# Substitutions in an antibody Fv against a STAS domain protein

The target was a STAS domain-containing protein from Streptomycetaceae.

Target sequence: MLDVAGDLVQGTGPLLHAAVTGALTTHPSPRELLMDLSELRFCDSGGLNALVRAHRHAREAGTELHLLNPTTPVAFLLHLTGMAQVLRVSPDPAAATIHGAAGAP

Starting Fv, numbered sequentially along each chain (H: marks heavy, L: marks light, and target residues have no prefix): VH: QVQLVESGGGSVQPGRSLRLSCEASGFTFSENTMHWVRQPPGKGLEWVSSIRASRGRTAYADSVKGRFTISRDNARNSLYLQMNSLRLEDTAFYYCAKGMRDGVVKYYGLEYWGQGTLVTVSS VL: QSVLTQPPSASGTPGQRVTISCSGSSSNIGNAYVYWYQQLPGTAPKLLIYRYNERPSGVPDRFSGSRSGTSASLAISGLRSEDEADYYCAALDFSRSRTLVFGTGTKVTVL

The predicted pose of the binder on its target:
């Protein structure tokens, strides 16, 4: 599980990449990697590229990437760009998103 | 120079209430997840509660759910634990702790801890 | 069911390697990062290992962590008298909702 917060952009993308790499190099590699986006305030094209790299990297390791609880603007951006068709995105019950609700701390 | 200083501990009878405070400095309090962890004297660590920086989401251990309330005041760099309906088994040192953050990634490691405040519940 | 089980004690002589196990489940260690804490007598716990095997600044490299399946391990190589302390593992648990769980604790004695 990774919690992502603040602004995901080109300048902060390498920190996400390092965290994903660290999660995938465990032995054995996990079956699933969960990213909680509930505190992600902003994501631009550089941030989307970072998520695409994370997805590709996870798939190469045999790991399924799940994006959880995006804010309304980030959820809309994922839908508009088609990333919701590529990545598994689950709604935040506190935010009442497109895909319903799930409990989380 | 991160500092976390707990206060508000003391001795109380079962069924009473106490409010713990934690004053934070040396980091951007409003952007970090904060935690309470307790340790009965001579025993192990038990996570009590967490509060996220944004959206105010909270989580509680089953043993305190419905009795304890975690809160924060970002303007005062303060974390609180309201403890109601106290029981004998709530006797412990209570620690304030700061969660880890590395840029856009948060972890559940408790990076910095206060020195604790003792709560004694006895009749 | 969120209990991380550790041996209650471990011991060694100076210079030896001591390992501490931490047993969990697929709802925690099997799918979450593992953290280790050192608690010296009379003090607050201190973060010793985070993620899998990362050390905060000031933690010597003779402390290392590992994870395999649903179990984790802390290794202390080159054991020193100042390593005599209680050690706790911790992980996020997903069995009901996201909660943080600690291990039962291990007292390390230097003989």
């Amino acid at each position: 599980m990774l919690d992502v917060a603040g602004d995901l952009v080109q300048g902060t993308g390498p920190l996400l990449h390092a965290a994903v790499t660290g999660a995938l190099t465990t032995h054995p590699s996990p079956r699933e990697l969960l990213m909680d986006l509930s505190e992600l305030r902003f994501c631009d094209s550089g941030g989307l590229n970072a998520l695409v790299r994370a997805h590709r990297h996870a798939r190469e390791a045999g790991t399924e990437l799940h994006l959880l609880n995006p804010t309304t603007p980030v959820a809309f951006l994922l839908h508009l760009t088609g990333m919701a068709q590529v990545l598994r995105v689950s709604p935040d019950p506190a935010a009442a998103t497109i895909h319903g609700a799930a409990g989380a701390p | 120079q991160v500092q976390l200083v707990e206060s508000g501990g003391g001795s109380v009878q079962p069924g009473r209430s106490l409010r713990l405070s934690c004053e934070a400095s040396g980091f951007t309090f409003s952007e970090n997840t904060m935690h309470w962890v307790r340790q009965p004297p001579g025993k192990g660590l038990e996570w009590v509660s967490s509060i996220r920086a944004s959206r105010g989401r909270t989580a509680y251990a089953d043993s305190v759910k419905g009795r304890f309330t975690i809160s924060r005041d970002n303007a005062r760099n303060s974390l609180y634990l309201q403890m109601n309906s106290l029981r004998l088994e709530d006797t412990a040192f209570y620690y304030c702790a700061k969660g880890m953050r590395d840029g856009v990634v948060k972890y559940y490691g408790l990076e910095y801890w206060g020195q604790g405040t003792l709560v004694t519940v006895s009749s | 069911q969120s209990v991380l089980t550790q041996p209650p004690s471990a011991s060694g002589t100076p210079g030896q390697r001591v390992t501490i196990s931490c047993s969990g489940s697929s709802s925690n260690i099997g799918n979450a990062y593992v953290y280790w804490y050192q608690q010296l007598p009379g003090t607050a716990p201190k973060l010793l290992i985070y993620r899998y095997n990362e050390r905060p600044s000031g933690v010597p490299d003779r402390f290392s962590g590992s994870r395999s399946g649903t179990s984790a391990s802390l290794a202390i190589s080159g054991l020193r008298s100042e390593d005599e302390a209680d050690y706790y593992c911790a992980a996020l648990d997903f069995s009901r909702s996201r909660t943080l769980v600690f291990g039962t604790g291990t007292k390390v004695t230097v003989l």

All structures here were computed, and every effect on binding is a judgment from how a predicted interface scored, not a measurement.

1. The first variant combined R to Y at position H:101, in CDR-H3, with Y to N at position L:52, in CDR-L2. Predicted affinity rose, and both were carried into the new incumbent. H:R101 had only grazed A5 and G6, whereas the tyrosine rested against A5, a small nonpolar surface that plausibly suits a ring. L:N52 gave up the old contact with T26. The pose shifted, bringing H:D102 and H:V104 against L15 and H:Y107 against A19, both on a target helix. The gain cannot be assigned to either substitution alone.

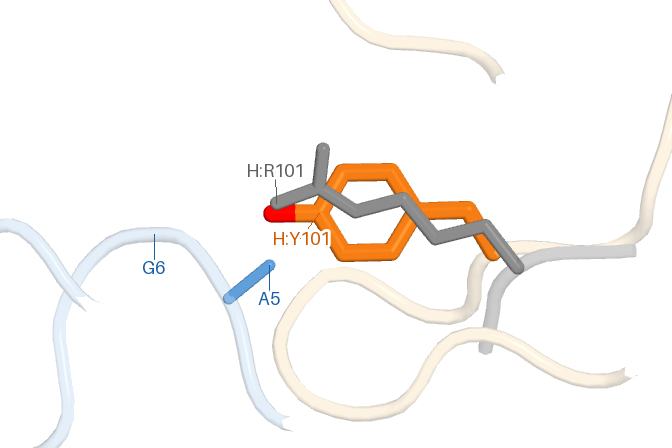
R to Y at position H:101 beside A5 and G6, with the old side chain gray, the new one orange and target residues blue. In every panel, a dashed line is a polar contact in that particular model; the discussion ignores those that don't recur across predictions.

2. With Y to K at position H:101 and D to L at position H:102, predicted affinity was lower than the incumbent's. The lysine only brushed A5, and the leucine, though more hydrophobic than aspartate, did not keep the contact with L15. The pose moved again: H:V104 and H:V105 traded the helix residues L15 and L16 for the strand residues V4 and L2, and H:Y107 left A19. That suggests CDR-H3 was better placed against the helix.

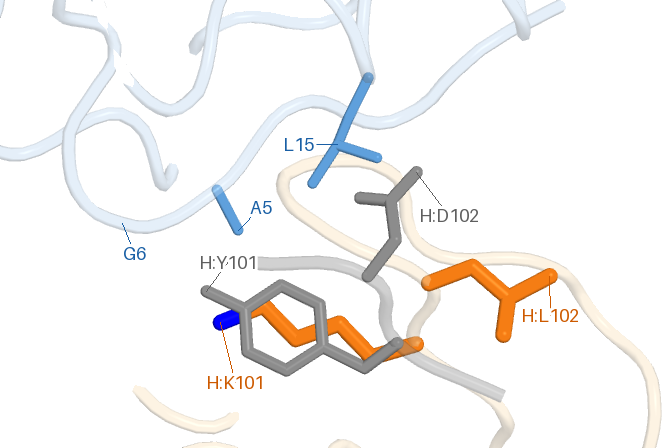
Y to K at position H:101 and D to L at position H:102, with A5, G6 and L15.

3. V to Y at position H:104 and K to E at position H:106 together made predicted affinity fall sharply. No reliable binding arrangement emerged, so only the old contacts offer clues. H:V104 had nestled against T12 and L15, where tyrosine may be too bulky. H:K106 had formed a salt bridge with E39, which glutamate would be expected to repel. Either could have been responsible.

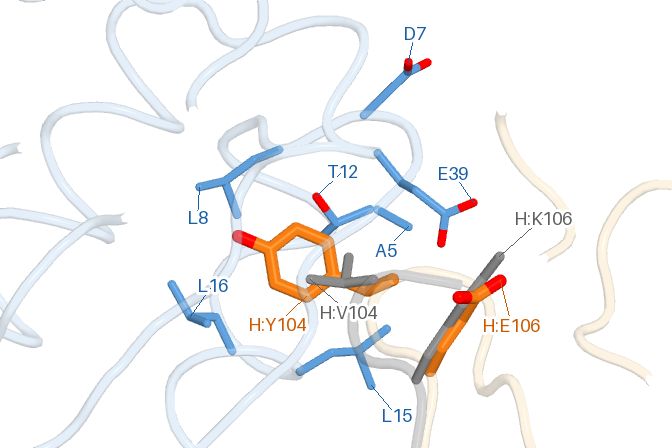
V to Y at position H:104 and K to E at position H:106, laid onto the earlier pose, with A5, T12, L15 and E39 among the residues drawn.

4. Next came R to T at position H:57, in CDR-H2, with K to Y at position H:106. Predicted affinity fell. The threonine lost the arginine's hydrogen bond to S38. H:Y106 kept the backbone hydrogen bond with D3 and lay against D3 and A5, but it could not replace the salt bridge to E39. H:S54 also lost its hydrogen bond to E39, so weaker engagement of this acidic residue is a plausible cause.

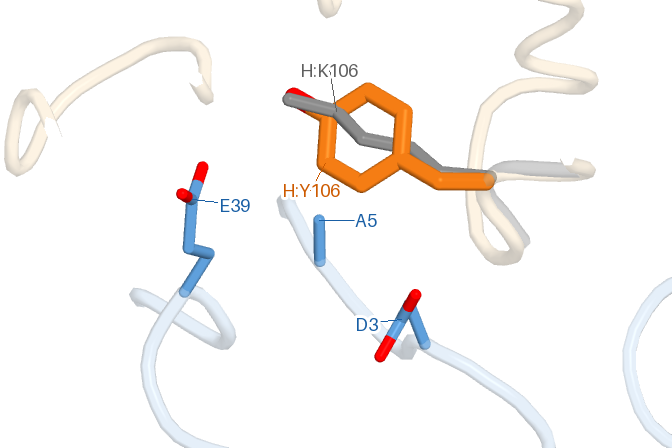
K to Y at position H:106, with D3, A5 and E39.

5. On its own, V to P at position H:104 lowered predicted affinity. Locally, little looked amiss: proline preserved the backbone hydrogen bond with A5, still met T12 and L15, and added L8. Nearby, however, H:D102 came off L15 and H:Y107 came off A19. Proline restricts the backbone, and it may have bent the loop in a way that cost its neighbors their hold on the helix.

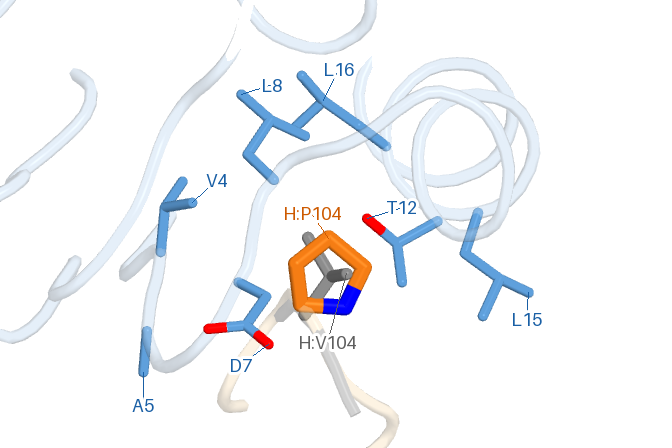
V to P at position H:104, with target residues including A5, L8, T12 and L15.

6. Pairing Y to M at position H:101 with R to Y at position L:98, in CDR-L3, gave lower predicted affinity. Methionine made no lasting contact with A5. L:R98 had formed salt bridges with D3 and D36, while the tyrosine lay against M1 and offered those acidic strand residues no counter-charge. The bridge from H:K106 to E39 disappeared too. Lost charge pairing is a likely contributor, though the two substitutions were not separated.

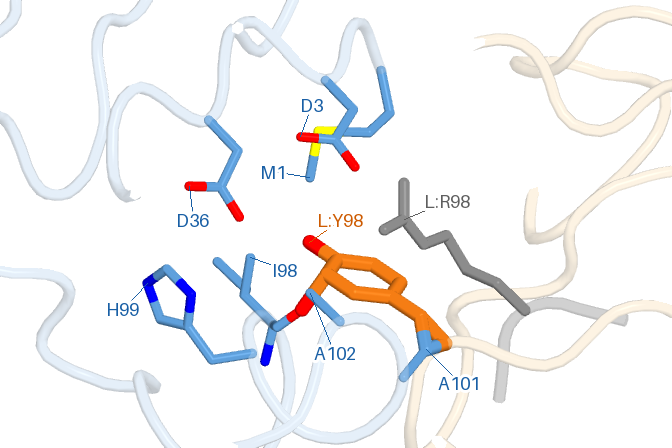
R to Y at position L:98, with M1, D3 and D36 among the surrounding residues.

7. This variant carried D to W at position H:102 and V to N at position H:105, and predicted affinity dropped steeply. The complex could not be modelled with confidence. In the incumbent, H:V105 covered L16 and A19, a nonpolar patch where an amide would probably lack hydrogen-bond partners. Tryptophan also put much more bulk where H:D102 had met L15. Both explanations remain conjecture.

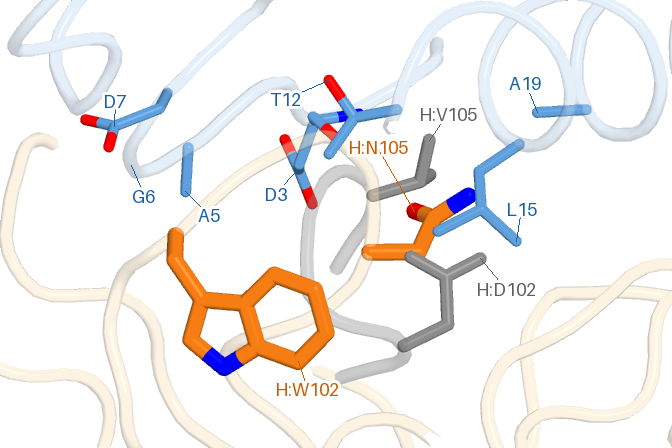
V to N at position H:105 and D to W at position H:102, with target residues including T12, L15 and A19.

8. A to N at position L:32, in CDR-L1, raised predicted affinity and joined the incumbent. The alanine had made no persistent contact, but asparagine was long and polar enough to hydrogen-bond to the backbone of M1. Elsewhere, H:R57 gained a salt bridge with D36 and H:S54 lost its bond to E39. As a lone substitution, the asparagine earns the credit, probably for securing the target's N-terminus.

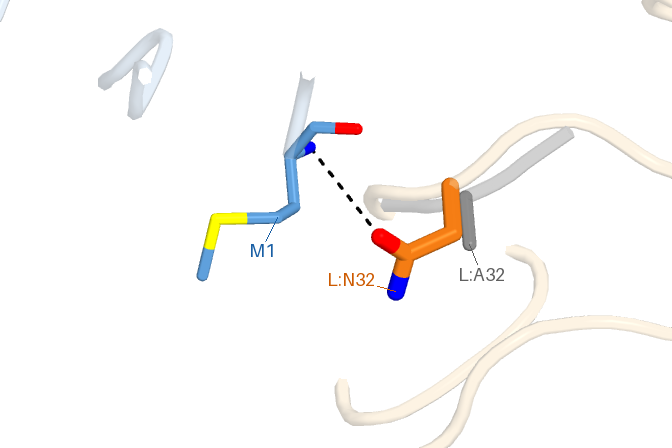
A to N at position L:32, beside M1.

9. Reverting Y to R at position H:101, together with L to Y at position L:92 in CDR-L3, left predicted affinity much lower. L:Y92 contacted M1 just as leucine had. The arginine again only skimmed A5 and G6, the pose shifted, and H:D102 and H:V104 both lost L15. This undid part of the rearrangement in variant 1, hinting that H:Y101 helped seat the loop, although the larger ring at L:92 may also have hurt.

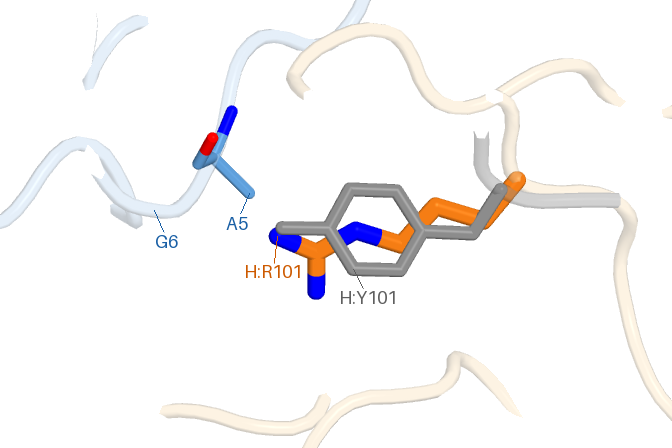
Y to R at position H:101, with A5 and G6.

10. After F to Q at position L:94, also in CDR-L3, predicted affinity was higher, and the substitution was kept. The phenylalanine had no stable contact in the incumbent, and glutamine only grazed M1 and L34. H:K106 settled against E39, while L:R67 lost a hydrogen bond to T26. These small changes do not clearly explain the gain. A polar side chain may simply suit the rim of the interface better than an idle aromatic ring.

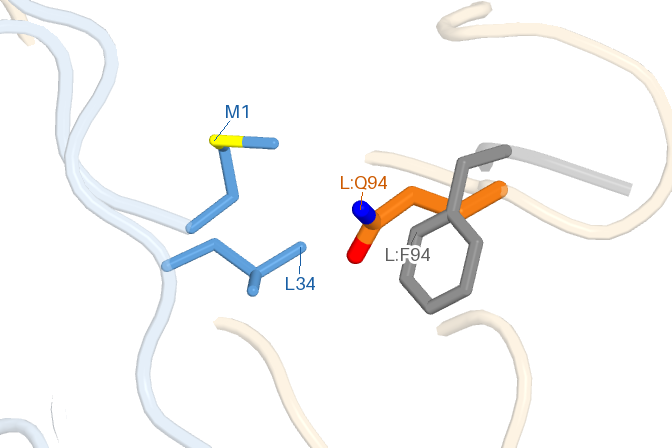
F to Q at position L:94, with M1 and L34.

11. R to E at position H:55, in CDR-H2, was tried with Y to M at position L:33, in CDR-L1. Predicted affinity rose, making this the incumbent. H:R55 had merely brushed T71, and the glutamate made no regular contact. L:M33 kept G22 and A23 but gave up the tyrosine's contact with L2 and its hydrogen bonds to the backbone of A19 and A23. In exchange, L:R51 reached A18, and L:N52 and the framework residue L:R67 hydrogen-bonded to the backbone of G22. The slimmer methionine may have let the light chain settle against the helix, but its effect was not isolated.

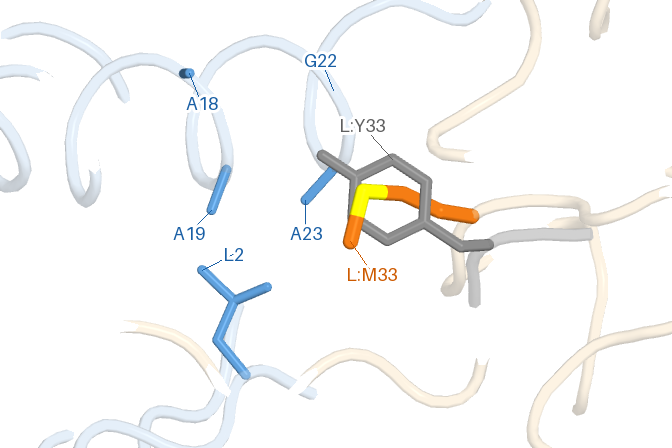
Y to M at position L:33, with L2, A18, A19, G22 and A23.

12. N to V at position L:32 plus N to F at position L:52 brought a large fall in predicted affinity. Each asparagine had hydrogen-bonded to the target backbone, at M1 and G22 respectively, and neither new side chain could do so. L:F52 did lie against G22 and T25, but L:V32 found no partner, and H:R57 lost D36 and S38. Exposed backbone at these sites seems to favor polar partners over added hydrophobic surface.

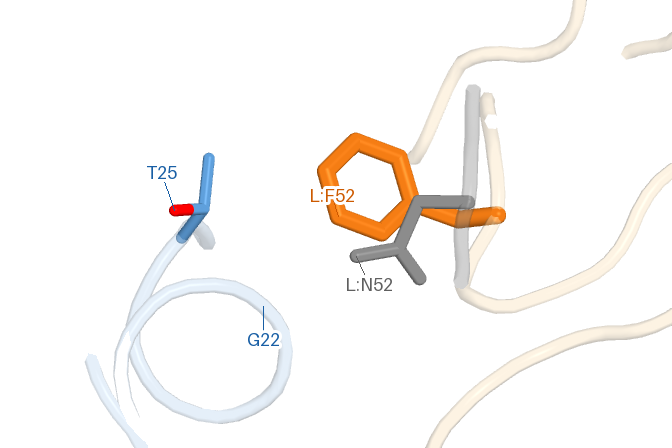
N to F at position L:52, with G22 and T25.

13. N to S at position L:31, in CDR-L1, left predicted affinity about the same, and the incumbent stayed. Asparagine had been in marginal contact with M1, P30 and E32, and serine still brushed M1 and P30. Unlike its neighbor L:N32, this residue apparently had little to lose.

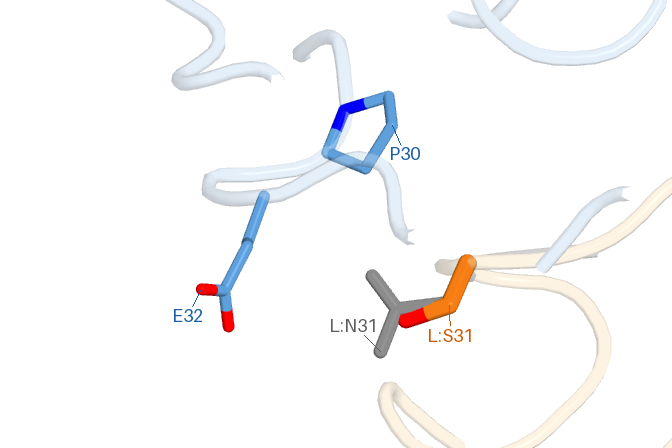
N to S at position L:31, with P30 and E32.

14. R to T at position H:57 returned, this time alone. Predicted affinity was essentially unchanged, and the arginine was retained. Threonine lost both the salt bridge with D36 and the hydrogen bond to S38, so these apparently added little, perhaps because H:R52 and L:R98 also paired with D36. The result points toward H:106 as the source of the fall in variant 4, though the background had since changed.

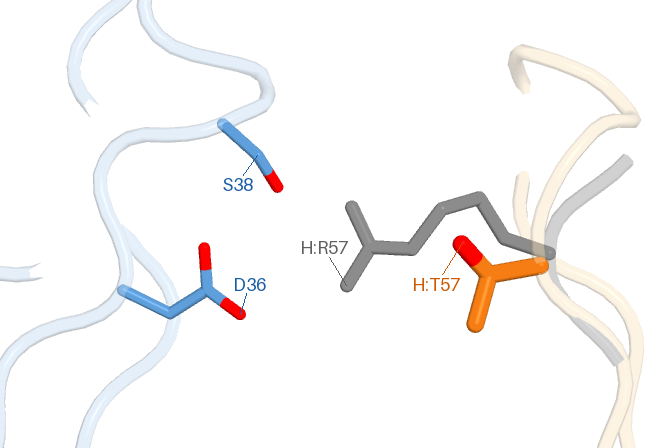
R to T at position H:57, with D36 and S38.

15. When V to T at position H:104 accompanied L to I at position L:92, predicted affinity fell. Isoleucine kept the contact with M1. Threonine kept L15 and the backbone bond with A5 but lost T12. It has nearly valine's shape, with a hydroxyl in place of a methyl, so the site may prefer a fully nonpolar side chain. A cost from the different branching at L:92 cannot be excluded.

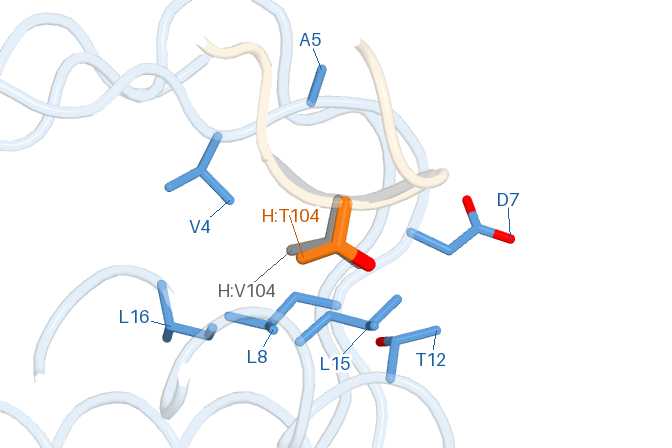
V to T at position H:104, with target residues including A5, T12 and L15.

16. G to N at position H:103, in CDR-H3, made no appreciable difference to predicted affinity and was not adopted. Both residues only skirted A5, G6 and D7. The loop seemed to have room for a side chain here without gaining anything from it.

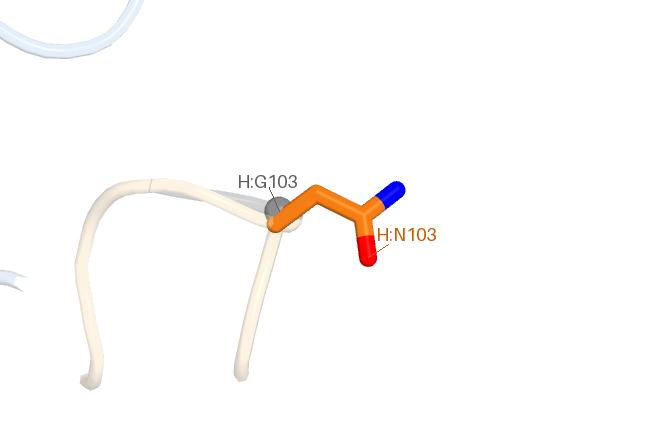
G to N at position H:103, with no target residue close enough to be drawn.

17. With D to Y at position H:102 and Y to W at position H:107, predicted affinity was far lower. The tryptophan kept A19 and added L2, but H:Y102 lost L15, H:V105 came away from L16 and A19, and L:N32 lost its bond to M1. The larger rings may have crowded the loop off the helix. Every variant that replaced H:D102 fared worse, though each also carried another substitution.

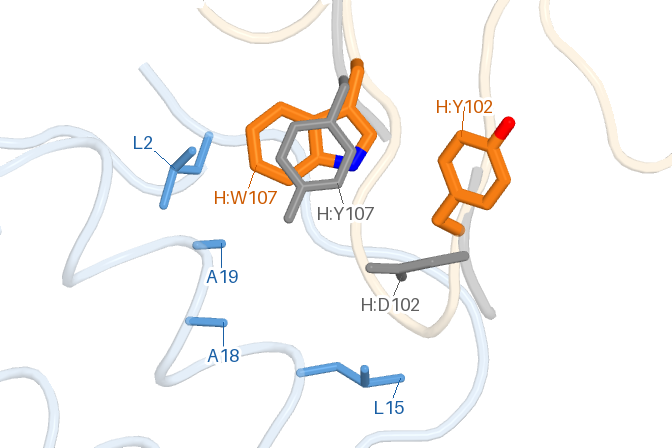
Y to W at position H:107 and D to Y at position H:102, with L2, L15, A18 and A19.

The best design overall was variant 11, whose predicted affinity was far higher than the starting design's and whose interface was modelled with confidence. It differed from the start by carrying H:E55, H:Y101, L:N32, L:M33, L:N52 and L:Q94.

Final sequence: VH: QVQLVESGGGSVQPGRSLRLSCEASGFTFSENTMHWVRQPPGKGLEWVSSIRASEGRTAYADSVKGRFTISRDNARNSLYLQMNSLRLEDTAFYYCAKGMYDGVVKYYGLEYWGQGTLVTVSS VL: QSVLTQPPSASGTPGQRVTISCSGSSSNIGNNMVYWYQQLPGTAPKLLIYRNNERPSGVPDRFSGSRSGTSASLAISGLRSEDEADYYCAALDQSRSRTLVFGTGTKVTVL

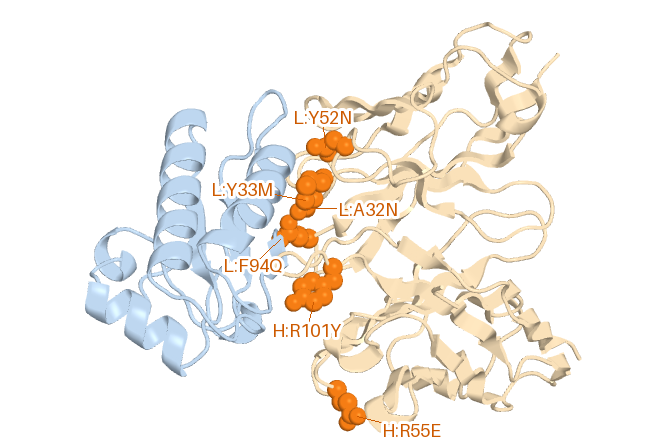
The whole final complex, with the target pale blue, the binder pale orange and the side chains that differ from the start as orange spheres.

Against this target, the predictions favor a CDR-H3 that bonds to the backbone of D3 and A5 through H:106 and H:104 while covering the helix face of T12, L15, L16 and A19. Compact nonpolar valines at H:104 and H:105 suit that face, supported by tyrosines at H:101 and H:107 and aspartate at H:102. The acidic cluster of D3, D36 and E39 appears to want positive partners, supplied by H:K106, L:R98 and H:R52, the last of which was never varied.

On the light chain, the predictions favor asparagines at L:32 and L:52 to meet the backbone of M1 and G22, methionine at L:33 against G22 and A23, leucine at L:92 against M1, and glutamine at L:94 on the rim. H:57, H:103 and L:31 tolerated the substitutions tried there singly. The predictions argue against proline at H:104 and, on the evidence of paired substitutions, against extra bulk along the helix, polar replacements for the valines, hydrophobic replacements for L:N32 and L:N52, and removing the positive charge at H:106 or L:98.